Scientist: The target is ubiquitin-conjugating enzyme E2 2, with this sequence: MAERILMNEYKELQKEEWVHVELKDDNIFRWEVALIVLNPTSLYYGGYFKAEMRFPKRYPYEPPEFKFSRPLWHPNIYKDGKLCISILHQPGDDEMSGELASERWSPAQRVESVLLSIISLLDDAEVSSPANVDAGVMLRKQPDEYKRKVKENVETSKRDIPAGFKMPEKAETKPPPKEDLDDDFWCESDEESFGEDSDGDMEFG

The starting design is a 68-residue minibinder: GGRRMTNREVIRELERFGAMLAAGASARELRRILKQALYFFENYPQNLYIQYLAREVFEEAARQLRAQ

Co-folded model of the target and the binder:
């Protein structure tokens, strides 16, 4: 069951430009991933951030583990590469911890959603509860030094690009999801039904 | 601040829509979700997570609306 779900997700992710996935030792429960930041306005643009994912036998009922292979200077990343992010937090005995249930792991989550959430976190650090206090303080009080450290991490990450791997150079904008918008969606631009308050002032009394 | 929602605010709203869809939504709610998801998709093109969430929400809302 888990193997079939993971194989399908693995195949779908191989189609994406922002991630490179491989299996460690041909084991579907252990993936080597690399996150490729393609947003040119991101501080992390052009980086190739390798990580390991481990999937439990009960996936997707339990979350995967995610760990960057190299240290990254970031408020939500521990020095060993582990990540503090709510989407991987399993609902448990600490339901009253202040996290919303919609923010935590659920069986409906995908590896794709996890990885994209991590990419989004890189540029939008959660500073209220840092895994790396020094990085959080630096981000707030020494933003230029923070940027310099991140740029060092980006350059170091490029050493992990496999020989012969063709790095994508730009993000392609996906088309909008309008193929499911038949004429029945017809919108909203036809709003003549709003005329009722112009002659519907029956508050004459 | 401006009238533009931050990436974090958009992500939370899209997650809330996902929860509404999982619990079941009326046709009126589905149409509102469709419109909002499309707006987020079109106006936050550089955040791939927002792109992903908005597409997922839109497609599920469309699927539920058609199932009526």
């Amino acid at each position: 069951m888990a193997e079939r779900i993971l194989m399908n997700e693995y195949k779908e992710l191989q189609k994406e430009e922002w991630v490179h996935v491989e299996l460690k030792d041909d084991n579907i429960f252990r993936w080597e991933v690399a996150l490729i930041v393609l947003n040119p306005t991101s501080l992390y643009y052009g980086g190739y951030f390798k990580a390991e994912m481990r999937f439990p036998k009960r996936y997707p009922y339990e979350p995967p583990e995610f760990k960057f292979s190299r240290p990254l200077w970031h408020p939500n990343i521990y020095k060993d590469g582990k990540l503090c992010i709510s989407i991987l937090h399993q609902p448990g005995d600490d339901e009253m911890s202040g996290e919303l249930a919609s923010e935590r792991w659920s069986p409906a989550q995908r590896v794709e959603s996890v990885l994209l959430s991590i990419i989004s976190l890189l540029d939008d650090a959660e500073v209220s509860s840092p895994a790396n206090v020094d990085a959080g303080v630096m981000l707030r009080k020494q933003p230029d030094e923070y940027k310099r450290k991140v740029k060092e991490n980006v350059e170091t990450s490029k050493r992990d690009i496999p020989a012969g791997f063709k790095m994508p150079e730009k993000a392609e904008t996906k088309p909008p999801p309008k193929e499911d918008l038949d004429d029945d969606f017809w919108c909203e631009s036809d709003e003549e039904s709003f005329g009722e308050d112009s002659d519907g002032d029956m508050e004459f009394g | 601040g401006g009238r533009r929602m931050t990436n974090r605010e958009v992500i939370r709203e899209l997650e809330r829509f996902g929860a509404m869809l999982a619990a079941g939504a009326s046709a009126r709610e589905l149409r509102r979700i469709l419109k909002q998801a499309l707006y987020f998709f079109e106006n936050y093109p550089q955040n791939l997570y927002i792109q992903y969430l908005a597409r997922e929400v839109f497609e599920e809302a469309a699927r539920q609306l058609r199932a009526q």

Where does it sit?

Colleague: Every structure and outcome here is computed, and none has been tested experimentally. The binder has three helices. Helix 1 faces the target's acidic Glu103, Asp124 and Glu126. Helix 3 lays Leu48, Tyr49 and Tyr52 around target Leu116, and the loop before it meets target Asn39. Helices 2 and 3 also touch the target's Pro175 to Pro177 stretch and the segment beyond it.

Scientist: In the first trial, is binding better after K35R+F41Y, or not?

Colleague: Better, the prediction says, and this becomes the running best. On binder helix 2, Lys35 only grazes target Glu188, whereas Arg35 forms a salt bridge with it. Binder Tyr41 lies against the target's prolines as phenylalanine does, and adds hydrogen bonds to the backbone of target Lys174 and Pro175, presumably through its hydroxyl. The pose shifts too, bringing helix 3 against target Glu179. Either change could be responsible.

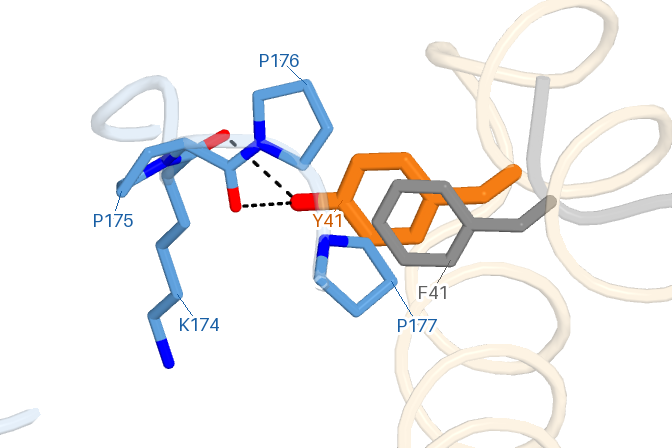
F41Y is shown beside target Lys174 to Pro177, with the old side chain gray, the new one orange and target residues blue. In every panel, a dashed line is a polar contact in that particular model; only those that persist from model to model count as bonds in the text.

Scientist: Could R3M+L34E boost the binder's hold on the target?

Colleague: No, it is predicted to reduce binding, so the running best stays. Binder loop position 3 has no steady contact either way. On helix 2, Leu34 brushes target Leu181 and Glu34 does not. The binder moves, and its Arg31 leaves target Phe185 while Leu38 and Arg55 leave target Pro177. A carboxylate may suit this oily and acidic neighborhood poorly, though the trial doesn't isolate it.

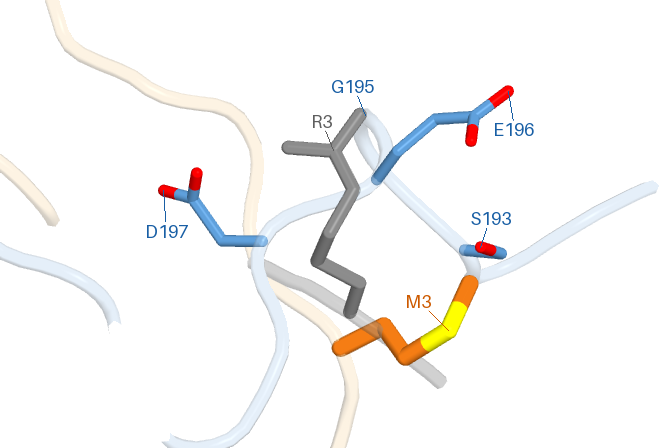
R3M is shown with target Ser193, Glu196 and Asp197, the old binder laid onto the new pose.

Scientist: Would you expect Q46D to help this binder engage the target?

Colleague: Yes, it is expected to help, and it is carried forward. In the binder's loop, Gln46 rests against target Asn39; Asp46 does too, and also hydrogen-bonds to it through its own backbone. As the pose adjusts, binder Arg35 trades target Glu188 for Phe194, and binder Leu38 loses target Pro177. The shorter side chain may help the loop settle, but the contacts don't establish the cause.

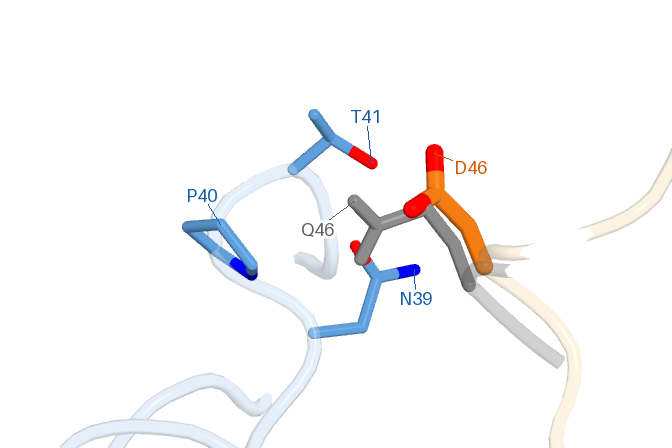
Q46D appears beside target Asn39, Pro40 and Thr41.

Scientist: True or false: I11Y+R35S would boost the binder's affinity.

Colleague: False; predicted affinity falls sharply, and both changes are dropped. Beforehand, Ile11 on binder helix 1 just reaches target Ser120, and binder Arg35 lies against target Phe185 and Phe194. The variant cannot be placed reliably, so its contacts are unknown. Tyrosine might crowd the interface, or serine might be too short to cover those rings.

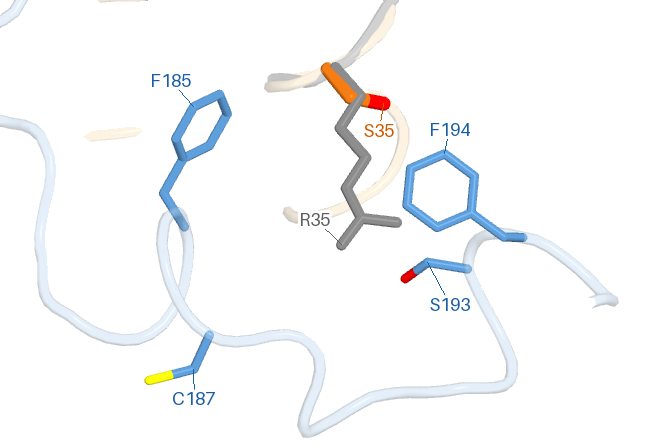
R35S is shown near target Phe185 and Phe194, the variant laid onto the earlier design's pose.

Scientist: Hypothetically, would E15K+F58W make binding worse or better?

Colleague: Better, as modelled, giving a new running best. On binder helix 1, Glu15 puts a negative charge beside target Glu103, while Lys15 nestles against Ser102 and Glu103. On helix 3, Phe58 touches only target Pro177; the larger Trp58 hydrogen-bonds to that proline's backbone and also covers target Lys178 and Leu181. The pose shifts, with binder Arg12 reaching target Leu100 and binder Leu65 replacing Leu34 on target Phe185. Less repulsion and broader packing are both plausible reasons.

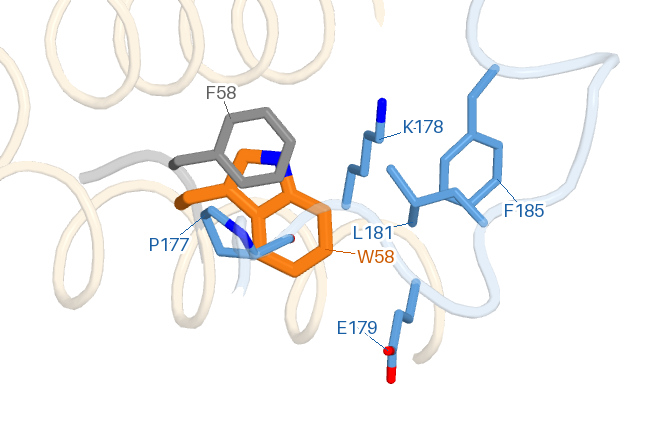
F58W is drawn with target Pro177, Lys178, Leu181 and Phe185.

Scientist: Is binding better after D46H+R55L, or not?

Colleague: It's predicted to be worse, so neither is kept. Binder His46 still touches target Asn39 but lacks the backbone hydrogen bond. On helix 3, Arg55 bonds to the backbone of target Pro175 and leans on Pro177, whereas Leu55 only skims Lys174 and Pro177. Binder Trp58 also loses target Lys178. A leucine side chain offers backbone carbonyls no donor, which may account for part of the loss.

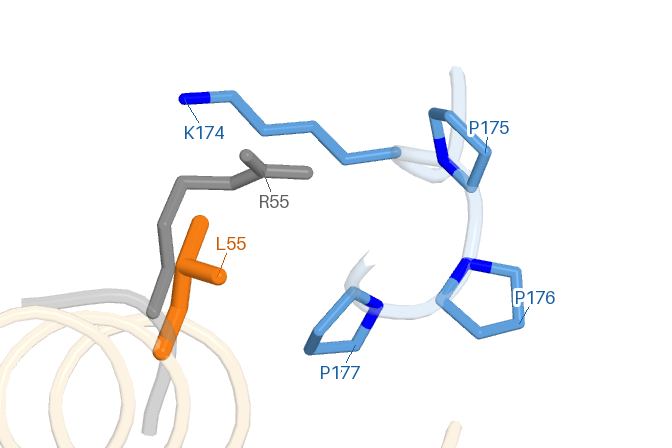
R55L appears alongside target Lys174 to Pro177.

Scientist: Could R8E+Y39W strengthen binding?

Colleague: No, modelled binding is weaker, and the pair is set aside. Arg8 on binder helix 1 bonds to the backbone of target Asp124 and Ala125 and forms a salt bridge with Glu126. Glu8 keeps none of this, as you'd expect of an acid facing acids. On helix 2, Trp39 reaches target Ser198, where Tyr39 has no lasting contact. Charge reversal is the likelier cause, though it isn't tested alone.

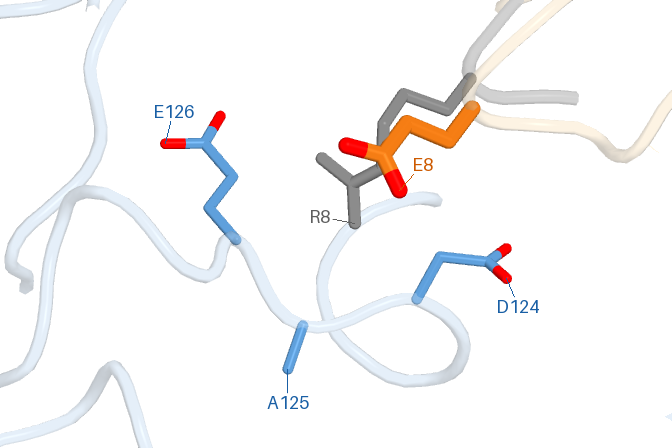
R8E is shown with target Asp124, Ala125 and Glu126.

Scientist: Would you expect R31H+E42Q to help engagement?

Colleague: No, the pair is expected to hinder it, so the running best stands. Arg31 on binder helix 2 lies on target Phe185, bonds to its backbone and pairs with Glu188. His31 instead touches only target Trp186. Position 42, on the same helix, has no steady partner before or after. I'd suspect the loss of arginine's reach and charge, without ruling out the other change.

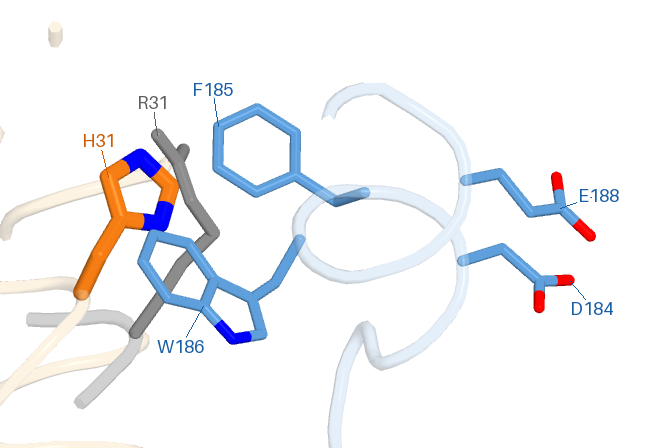
R31H is drawn near target Phe185, Trp186 and Glu188.

Scientist: True or false: Y52F would raise affinity.

Colleague: False; computed affinity stays about level, and Tyr52 remains. Either ring on binder helix 3 sits against target Glu112, Ser113 and Leu116, suggesting that the hydroxyl adds little. Binder Leu65 slips off target Phe185 at no evident cost.

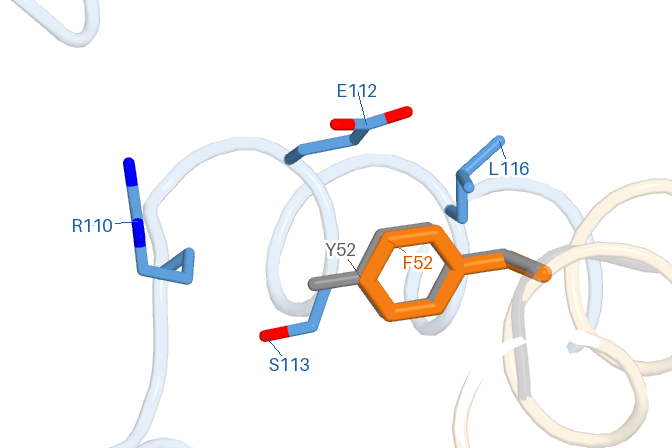
Y52F appears with target Glu112, Ser113 and Leu116.

Scientist: Would R28K make this binder worse or better?

Colleague: Neither, by the prediction, so it isn't adopted. Both side chains on binder helix 2 are positive, and neither holds a target contact. Binder Asn7 gains some packing against target Asp124, with no apparent benefit.

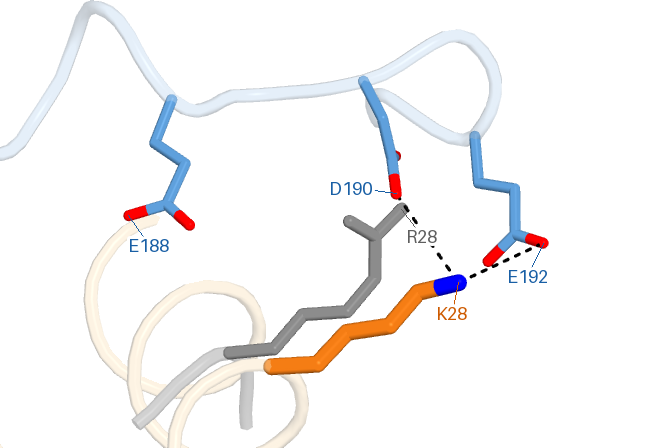
R28K is shown with target Glu188, Asp190 and Glu192.

Scientist: Is binding better after Y49L+R55G, or not?

Colleague: Not better. It's predicted to be far worse, and is discarded. On binder helix 3, Tyr49 spans target Ser113, Leu116, Ser117 and Ser120, and Leu49 gives up Ser113. Gly55 loses arginine's hold on target Pro175 and Pro177, and glycine may also loosen the helix. The binder shifts: its Arg8 gains a salt bridge to target Asp124, but its Asn7 and Asn47 lose their hydrogen bonds to target Asp124 and Ser120. Two patches are disturbed together, so the blame can't be divided.

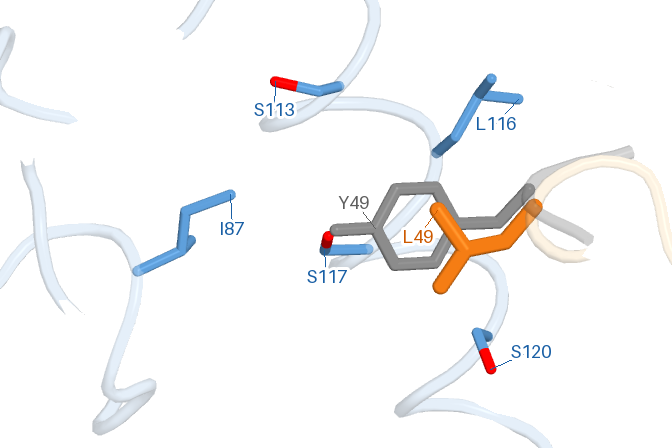
Y49L is drawn with target Ser113, Leu116, Ser117 and Ser120.

Scientist: Could Q36E boost binding?

Colleague: No, predicted binding is about level, and Gln36 stays. Neither residue at this spot on binder helix 2 makes steady contact with the target, which probably explains why the added charge is tolerated.

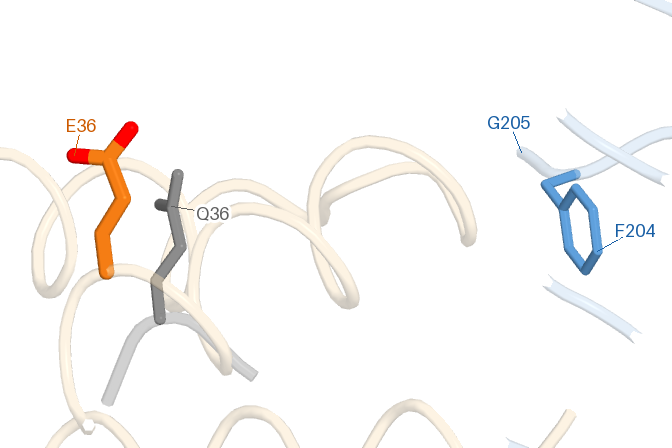
Q36E appears with target Phe204 and Gly205.

Scientist: Would you expect Y41I+L65K to help the binder engage?

Colleague: No, modelled engagement seems unaffected, so the running best holds. Binder Ile41 still touches target Pro176 and Pro177 but loses tyrosine's hydrogen bonds. On helix 3, Lys65 keeps leucine's contact with target Phe185 and adds Leu181, which binder Trp58 releases. Binder Arg55 picks up a bond to the backbone of target Lys174, and binder Leu34 regains target Phe185. Gains may offset losses, so this doesn't show that Tyr41 is dispensable.

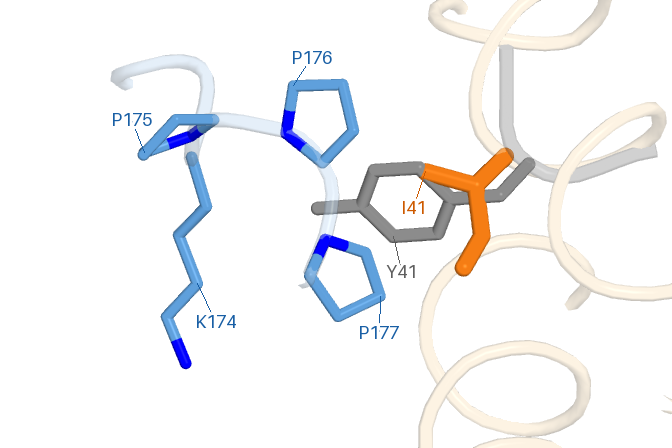
Y41I is shown beside target Lys174 to Pro177.

Scientist: True or false: W58Y would boost affinity.

Colleague: False; expected affinity is about the same, and Trp58 is retained. Binder Tyr58 still covers target Pro177 and Lys178, and exchanges Leu181 for Trp186. The hydrogen bond to Pro177 disappears, suggesting that broad aromatic packing matters more than that bond.

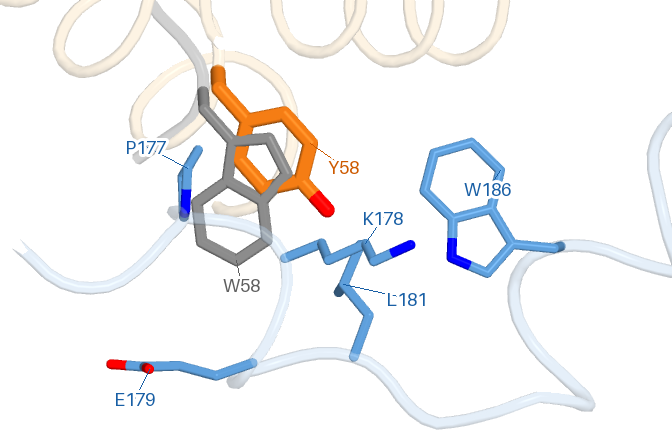
W58Y is drawn with target Pro177, Lys178, Leu181 and Trp186.

Scientist: Hypothetically, would D46S make binding worse or better?

Colleague: Neither, as computed, so Asp46 stays. Binder Ser46 only grazes target Asn39, without the backbone hydrogen bond, and binder Leu34 loses target Leu181. That bond therefore seems insufficient to explain aspartate's earlier advantage. Perhaps the loop simply suits a short polar residue.

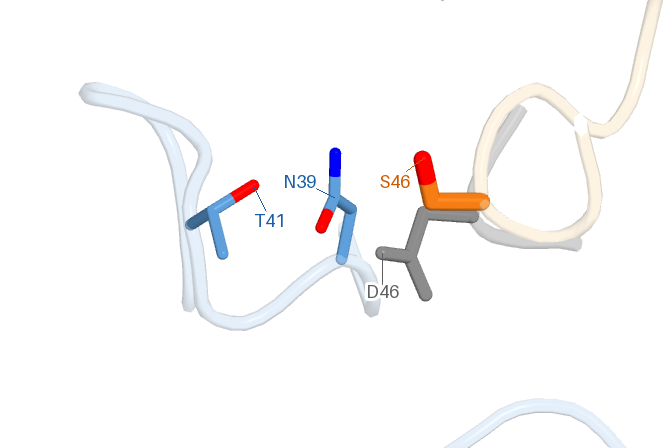
D46S appears beside target Asn39 and Thr41.

Scientist: Is binding better after R4Y+K15F, or not?

Colleague: It's worse in the prediction, and neither change is kept. Binder loop position 4 has no stable contact in either form, and binder Phe15 touches target Ser102 and Glu103 just as lysine does. The contacts don't explain the drop. Both changes remove positive charge, which might matter against such an acidic target.

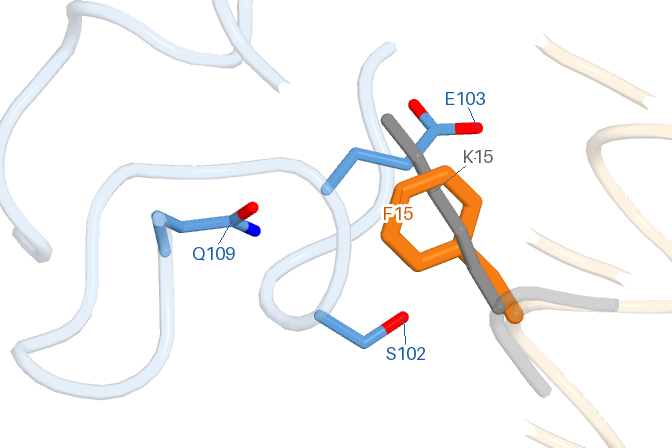
K15F is shown with target Ser102, Glu103 and Gln109.

Scientist: Could R3K+W58I tighten the binder's hold?

Colleague: No, it is predicted to weaken binding greatly, so the running best is unchanged. Binder position 3 remains positive and without a steady partner. Binder Ile58 keeps only packing on target Pro177, losing the hydrogen bond, Lys178 and Leu181. In the shifted pose, binder Tyr41 slides off target Pro177 and binder Leu65 leaves target Phe185. Isoleucine probably can't replace a broad ring, although the trial doesn't separate the changes.

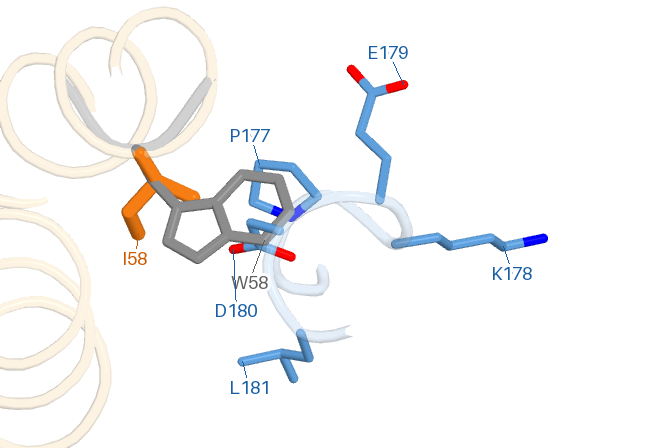
W58I is drawn alongside target Pro177 to Leu181.

Scientist: Would you expect N7G to help engagement?

Colleague: No, modelled engagement suffers, and Asn7 stays. On binder helix 1, Asn7 hydrogen-bonds to target Asp124, and glycine has no side chain to do so. Binder Asn47 also loses its bond to target Ser120. Binder Arg8 gains a salt bridge to Asp124, but that apparently can't make up for the lost bonds or a more flexible helix.

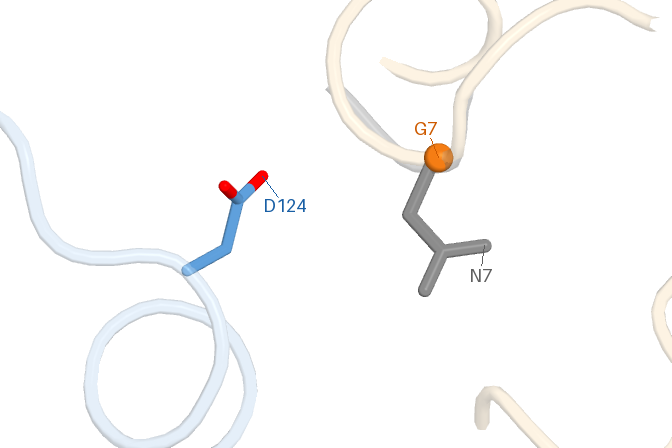
N7G appears beside target Asp124.

Scientist: Which design is best overall?

Colleague: The one carrying E15K+K35R+F41Y+Q46D+F58W. It is predicted to bind far better than the start, with a confidently modelled interface. Its sequence is: GGRRMTNREVIRELKRFGAMLAAGASARELRRILRQALYFYENYPDNLYIQYLAREVWEEAARQLRAQ

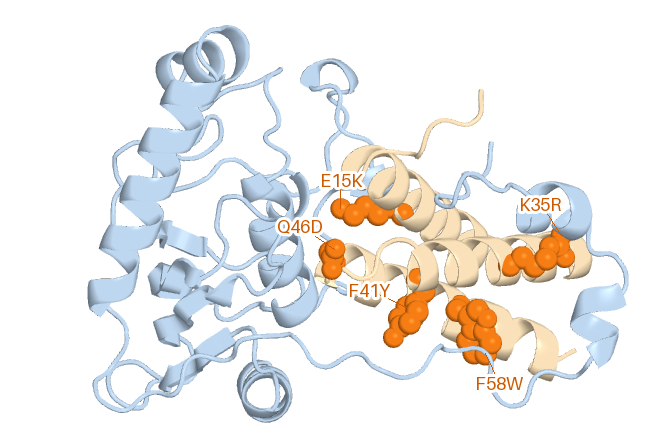
The whole final complex is shown with the target pale blue, the binder pale orange and side chains that differ from the start as orange spheres.

Scientist: So what does this target want from a binder?

Colleague: The predictions favor positive charge and hydrogen-bond donors on binder helix 1: Asn7 and Arg8 for target Asp124 to Glu126, and Arg12 and Lys15 for target Glu103. Around target Leu116 they favor packing by binder Leu48, Tyr49 and an aromatic ring at 52, with or without its hydroxyl. In the binder's loop, a short polar residue suits position 46, while Asn47 bonds to target Ser120.

Along the target's prolines, they favor rings and donors to the backbone: binder Tyr41, Arg55, and tryptophan or tyrosine at 58. Farther along, binder Arg31 supplies both packing and charge for target Phe185 and Glu188. Binder positions 28 and 36 tolerate the changes tried.

They disfavor glycine at binder position 7. With less certainty, because these came in pairs, they also disfavor acids at 8 or 34, phenylalanine at 15, histidine at 31 or 46, leucine at 49, isoleucine at 58, losing Arg55, and tyrosine at 11 together with serine at 35.